User: The target is the cobalamin biosynthesis protein CobW: MTTWNLSETRNHLLICNGSSCLKRHGEEVTLAIREEITKRRADKLIHTTRTRCNGRCADACIVIVYPEGLWYQGVTPELGRTLVRKLLSGEQLEDNLLYSFDRHFQATGISSAGTEKC

The starting design is an 85-residue minibinder: GHHGHLSGLGPDAGMTEEQVREIMRDARSSMQNARRSGRFRYARDVLSIFLENFEEMLQEMEPDSELAREIRRLMREMRRFMRNN

Computed backbone of the complex, before any changes:
């Protein structure tokens, strides 16, 4: 099984595809993020993985930024590209941020978009 | 159709086998690079998310499939890594 050399990685993005109708959208977000990383020649600095996140299926793509533990909801292809640029410039994307500065999922609550029972 | 498909993820699964193997590769990479760099905090957080994903995926898989066995073996390795680091 091939592994990646992550020794130079500064950020690892987990790009969550919701389990409901969001699969198609999550792939568009993933592509946009990966293309921006490659365009910026930052493949060694920013690594990405597609994941699942149960319970957050109502509101488009969730992206988690490690090691900082930043959780973003409602990520679109354009917002994903902006996230990449902000990470490389050392700035924090403030739009759509759910949680910050925590190694574990710690919050005042889960986003209302995903936690009211459907 | 292929109801009862025994090769892991069937056509009705929420992920493809390729996507599952991507996560498996990234889990191994995270552990390997943490051992080399000493950055265990990052690896533990990422692996925790991957473990949750694997537990969910296994519920959608044929329990006797080769992929399911590979995932369970990797999960044991991941849990051991997280306990020891």
């Amino acid at each position: 099984m091939t592994t990646w050399n992550l020794s130079e990685t500064r950020n690892h993005l987990l790009i969550c595809n919701g389990s409901s109708c969001l699969k198609r959208h999550g792939e568009e977000v993933t592509l946009a993020i990966r293309e921006e990383i490659t365009k910026r020649r930052a493949d060694k600095l920013i690594h990405t993985t597609r994941t699942r996140c149960n319970g957050r299926c109502a509101d488009a793509c969730i992206v988690i930024v490690y090691p900082e533990g930043l959780w973003y909801q409602g990520v679109t292809p354009e917002l994903g590209r902006t996230l990449v640029r902000k990470l490389l410039s050392g700035e924090q994307l403030e739009d759509n941020l759910l949680y910050s500065f925590d190694r574990h999922f710690q919050a005042t609550g889960i986003s209302s978009a995903g936690t009211e029972k459907c | 159709g292929h109801h009862g498909h025994l090769s892991g993820l069937g056509p009705d699964a929420g992920m493809t086998e390729e996507q599952v193997r991507e996560i498996m590769r990234d889990a191994r990479s995270s552990m390997q690079n943490a051992r080399r760099s000493g950055r265990f905090r990052y690896a533990r957080d990422v692996l925790s998310i991957f473990l949750e994903n694997f537990e969910e995926m296994l519920q959608e898989m044929e329990p006797d499939s080769e992929l399911a066995r590979e995932i369970r073996r990797l999960m044991r390795e991941m849990r051991r890594f997280m306990r020891n680091n």

Where do they meet?

Reply: Two binder helices lie across target strands bearing His12, Leu14, His47 to Thr51 and Tyr66, flanked by the target's N-terminal segment and its Arg52 loop. All structures and outcomes here are computed, not measured, with effects drawn from comparing predicted interfaces. Each variant is judged against the reference, the best design so far.

User: Binder Arg39 hydrogen-bonds to the backbone of target Leu6 and Thr9, and binder Val46 rests against target His12 and Tyr66. True or false: R39L/V46Y would favor binding.

Reply: False; it is predicted to disfavor binding strongly. No reliable pose emerges. Leucine cannot make arginine's hydrogen bonds, and tyrosine may crowd the strands, but either swap could be responsible.

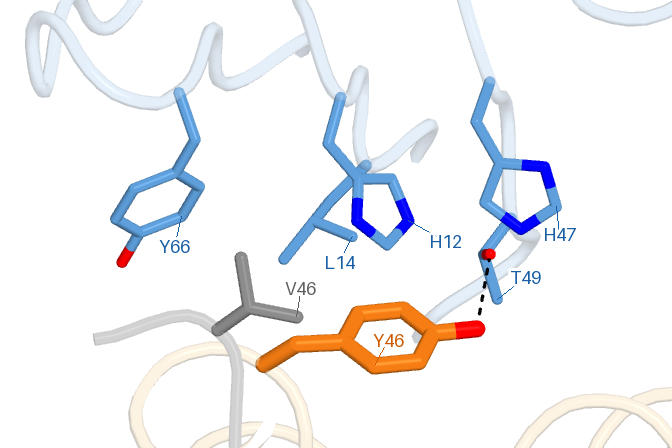
V46Y near target His12, Leu14 and Tyr66, with the old side chain gray, the new one orange and target residues blue. The close-ups each come from a single predicted structure, whose polar contacts are dashed; only those that persist from model to model count as bonds in the text.

User: Binder Glu22 forms salt bridges with target Arg34 and Arg50. How would binding shift with E22Q/V46I, which also alters the valine against target His12 and Tyr66?

Reply: It is expected to weaken greatly, and the binder's placement becomes uncertain. The lost charge or the extra bulk at position 46 might explain it.

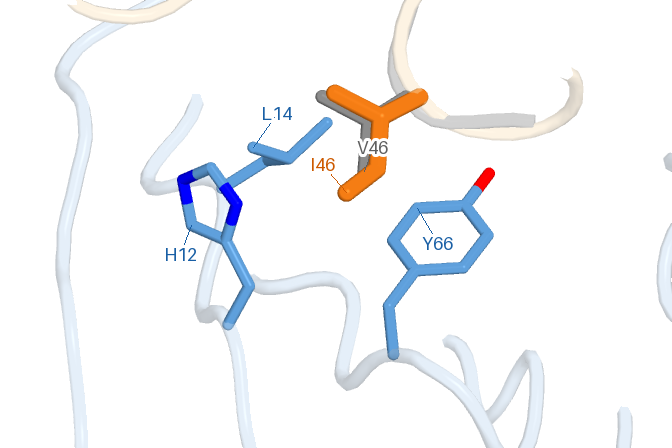
V46I overlaid on the earlier pose, beside target His12, Leu14 and Tyr66.

User: Binder Arg25, in the first helix, lies along target Met1 to Trp4. Is R25P neutral for binding?

Reply: No, it's predicted to be detrimental, with no dependable pose. Proline lacks a backbone amide hydrogen and probably disturbs the helix.

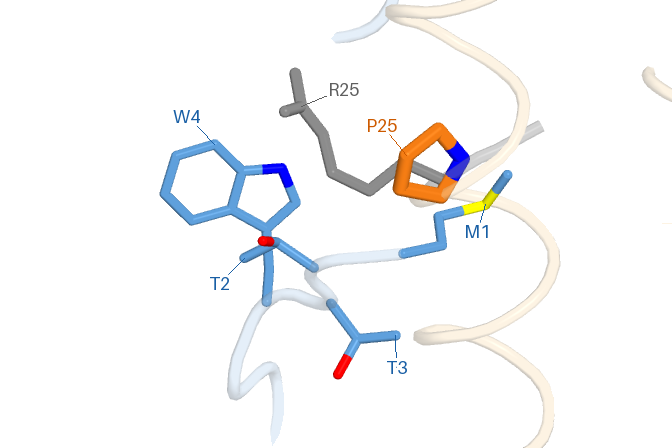
R25P overlaid on the earlier pose, beside target Met1 to Trp4.

User: Binder Asp26 hydrogen-bonds to target Trp4, His47 and Thr49. Explain whether D26Q gains or loses affinity.

Reply: It loses predicted affinity. The binder docks differently, with Gln26 meeting target Arg40, Arg85 and Leu88. A longer, uncharged side chain probably fits the original polar cluster poorly.

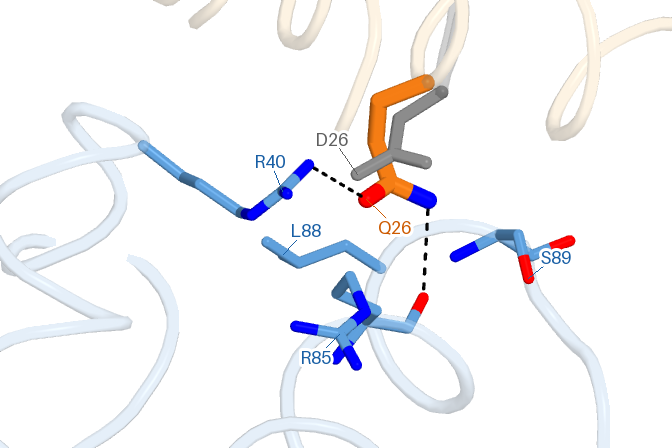
D26Q near target Arg40, Arg85 and Leu88, with the old binder overlaid on the new pose.

User: Binder Met15, in a loop, touches target Arg52, and binder Arg25 lines the target's N-terminus. True or false: M15I/R25K would favor binding.

Reply: False; modelled binding weakens. In a different pose, Ile15 touches target Arg41 and Lys25 has no lasting partner. The effects of the two swaps cannot be separated.

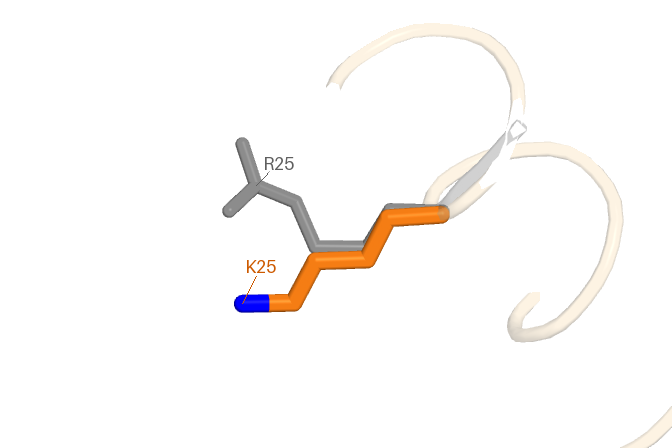
R25K with the old binder overlaid on the new pose and no target residue close enough to draw.

User: How would binding shift with M15F/R28M? Binder Met15 leans on target Arg52, while binder Arg28 only grazes target Thr3.

Reply: It is predicted to strengthen, making this variant the reference. Phe15 contacts target Asn17, Arg50, Thr51 and Arg52, and Met28 settles against target Met1 and Thr3. Elsewhere, hydrogen bonds appear, including one from binder Arg25 to the target's Thr2 backbone, while some packing is lost. The broad ring and flexible methionine plausibly cover more surface, though neither is tested alone.

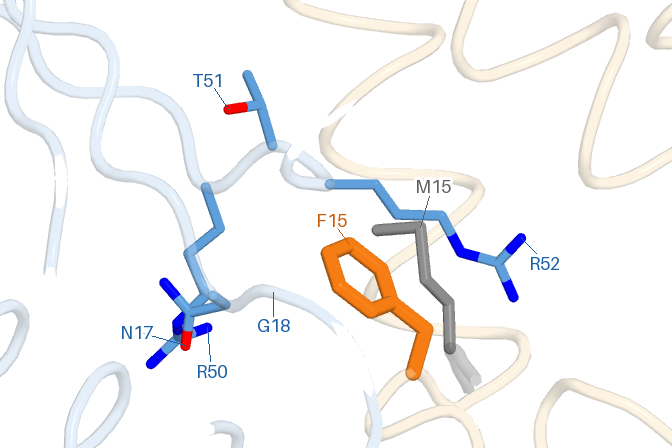
M15F among target Asn17, Arg50, Thr51 and Arg52.

User: Binder Ser30, in the first helix, scarcely reaches target Leu6 and His12. Is S30L a neutral change?

Reply: No, it's computed to be beneficial, and it joins the reference. Leu30 nestles against both residues. It probably fills a space that serine leaves open, outweighing a few hydrogen bonds lost elsewhere.

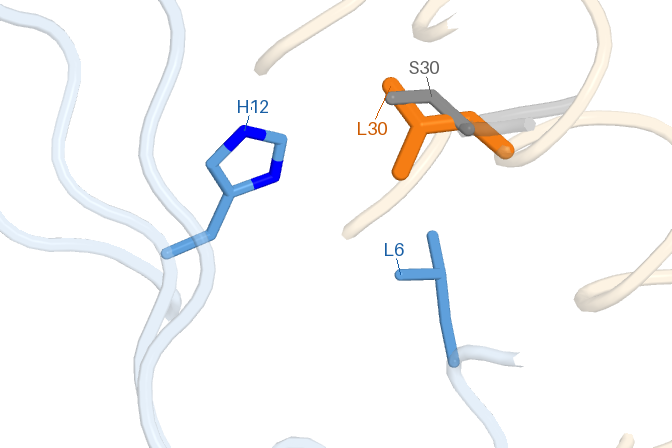
S30L beside target Leu6 and His12.

User: In the second helix, binder Tyr42 hydrogen-bonds to target His12 and touches target Tyr66 and Pro67; binder Glu56 brushes target Arg52. Does Y42L/E56R gain or lose affinity?

Reply: It loses a great deal of predicted affinity. Leu42 keeps target Tyr66 and Pro67 but loses His12, Arg56 merely skims target Cys53 and Cys118, and binder Met57 leaves target Arg52. The missing hydrogen bond and a positive charge near that arginine are both plausible causes.

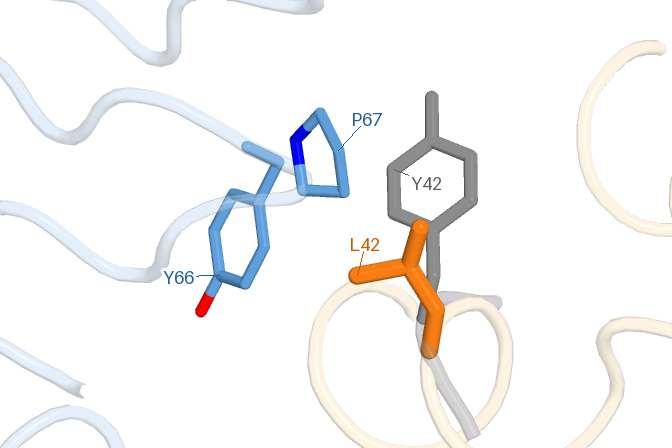
Y42L near target Tyr66 and Pro67, with the old binder overlaid on the new pose.

User: Binder Ala13 is a loop residue whose side chain has no consistent partner. True or false: A13Y would favor binding.

Reply: False; predicted binding is essentially unaffected. Tyrosine finds no stable contact either, so its bulk seems to go unused. The reference keeps alanine.

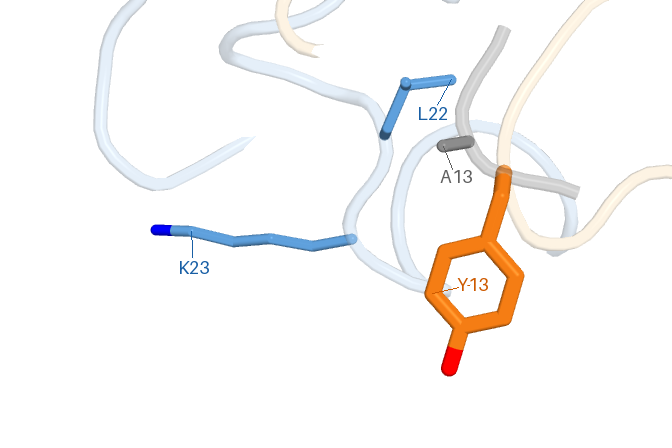
A13Y with target Leu22 and Lys23.

User: How would binding shift with D26V, replacing the binder aspartate bonded to target Trp4, His47 and Thr49?

Reply: It is expected to weaken. Val26 only grazes target His12, His47 and Thr49, and binder Arg25 loses hold of target Thr2 and Trp4. Valine's side chain cannot hydrogen-bond, which probably loosens the whole patch.

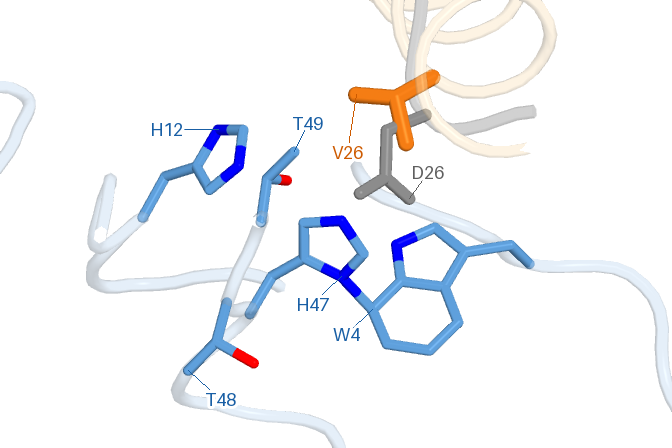
D26V beside target Trp4, His12, His47 and Thr49.

User: Binder Ser7, in the opening loop, makes no lasting target contact. Is S7D neutral?

Reply: Yes, it's predicted to be neutral and isn't carried forward. Asp7 also stays unengaged, presumably too distant for its charge to matter.

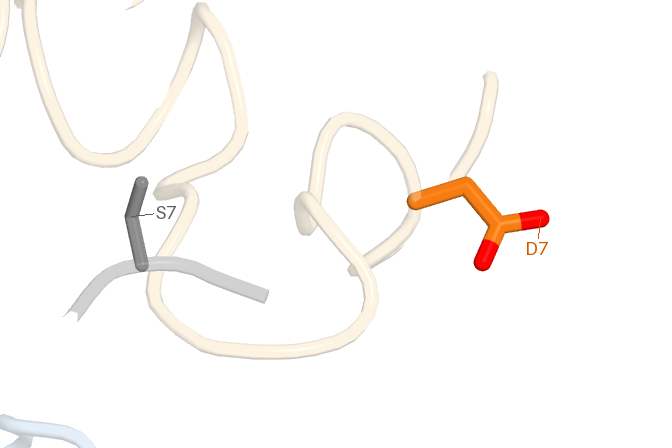
S7D with the old binder overlaid on the new pose and no target residue close enough to draw.

User: Binder Asp26 bonds to target Trp4, His47 and Thr49, and binder Asn33 to the backbone of target Trp4 and Leu6. Explain whether D26H/N33Y gains or loses affinity.

Reply: Modelled affinity falls sharply, and the pose shifts. His26 still touches target Trp4 but hydrogen-bonds only to Thr49; Tyr33 lies against target Leu6 and Ser7 without the backbone bonds. Binder Arg25 again loses target Thr2 and Trp4. Together, the rings seem to be poor substitutes for short polar side chains.

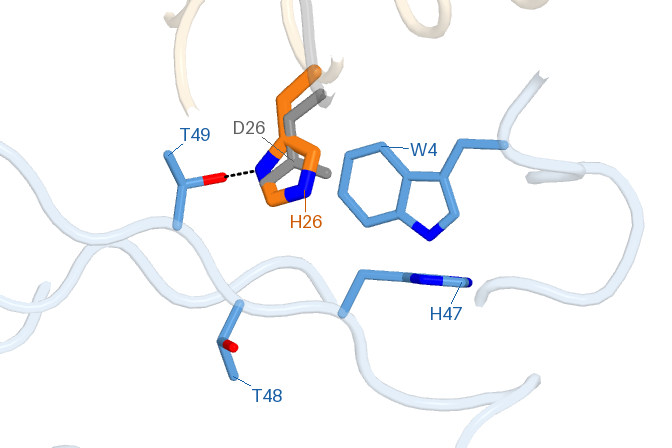
D26H beside target Trp4, His47 and Thr49.

User: Binder Gly14 has no steady partner, and binder Asp45 touches target Tyr66. True or false: G14W/D45W would favor binding.

Reply: False; it is predicted to disfavor binding. Trp14 reaches target Gly18, Ser19 and Arg52, and Trp45 touches target Tyr66 and Phe101. These added contacts don't explain the loss.

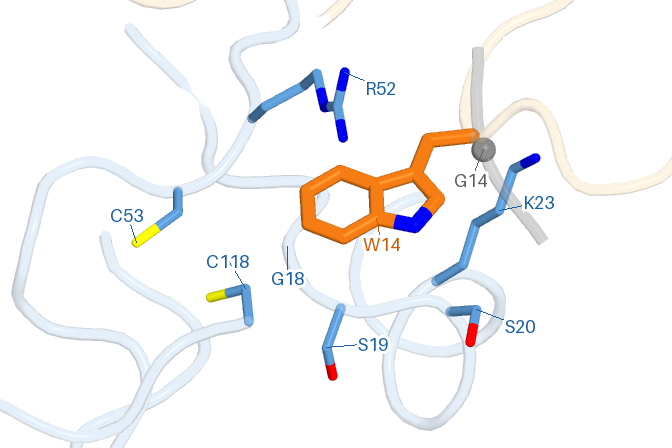
G14W near target Gly18, Ser19 and Arg52.

User: Binder Arg25 bonds to the target's Thr2 backbone and lies against its Trp4, while binder Glu60 pairs with target Arg52. How would binding shift with R25V/E60A?

Reply: It is expected to stay about the same, so the reference stands. Val25 touches target Met1, and Ala60 has no regular contact. The lost hydrogen bond and salt bridge appear dispensable here.

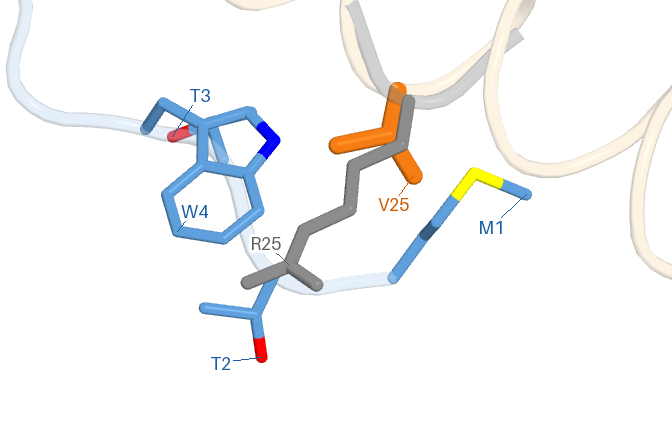
R25V beside target Met1 to Trp4.

User: Binder Gln19 rests on target Arg50, and binder Arg25 on target Thr2 and Trp4. Is Q19E/R25L neutral for binding?

Reply: Yes, neutral as modelled, leaving the reference unchanged. Leu25 lies against target Thr3 and Trp4. Glu19 forms salt bridges with target Lys23 and Arg50 but also approaches target Glu27, whose repulsion may offset them.

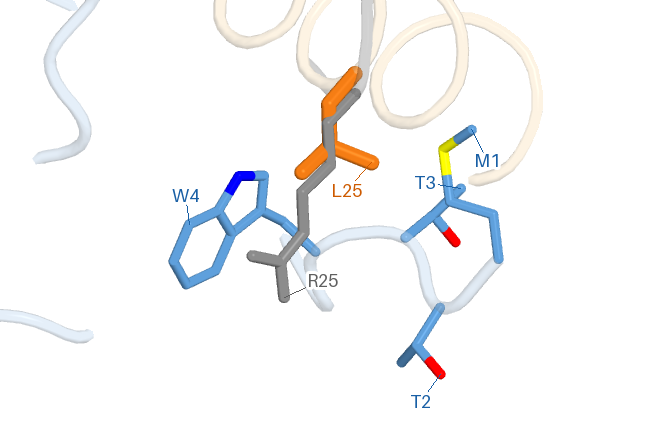
R25L beside target Met1 to Trp4.

User: Binder Gly14 lacks a stable contact, while binder Phe50 sits on target Leu14, Thr49 and Thr51. Does G14D/F50I gain or lose affinity?

Reply: It gains predicted affinity and becomes the reference. Asp14 touches target Gly18 and forms a salt bridge with target Arg52, while Ile50 only brushes target Thr49. Binder Glu22, Ile23 and Glu56 gain contacts with target Arg50, Thr49 and Arg52, respectively. The new charge pair may help, or the smaller residue at 50 may let its neighbors settle closer; neither swap is isolated.

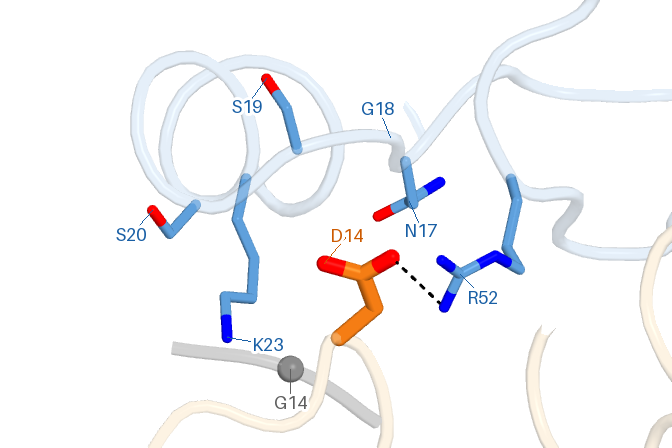
G14D near target Gly18 and Arg52, with the old binder overlaid on the new pose.

User: Which design comes out best overall?

Reply: The one carrying G14D/M15F/R28M/S30L/F50I, predicted to bind far better than the start, with a confidently modelled interface: GHHGHLSGLGPDADFTEEQVREIMRDAMSLMQNARRSGRFRYARDVLSIILENFEEMLQEMEPDSELAREIRRLMREMRRFMRNN

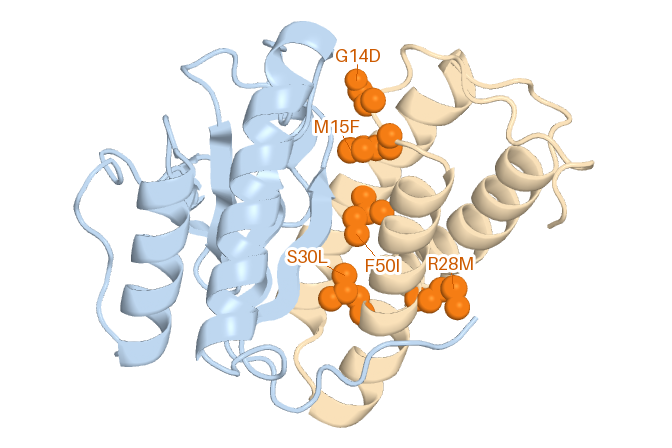
The final complex, with the target pale blue, the binder pale orange and side chains that differ from the start as orange spheres.

User: What does this target want from a binder?

Reply: The predictions most clearly favor aspartate at binder position 26, bonding to target Trp4, His47 and Thr49, and leucine at 30, against target Leu6 and His12. Paired swaps suggest an acid at 14 and an aromatic ring at 15 around target Arg52, with methionine at 28 and isoleucine at 50. With the same uncertainty, they favor keeping binder Glu22 facing the target's arginines, Asn33 and Arg39 bonding to its backbone, Tyr42 at its His12, and a compact Val46.

Binder positions 7, 13, 19 and 60 appear tolerant, as does 25 to valine or leucine. The predictions argue against proline at 25 and against replacing Asp26, and more tentatively against arginine at 56 or tryptophans at 14 and 45.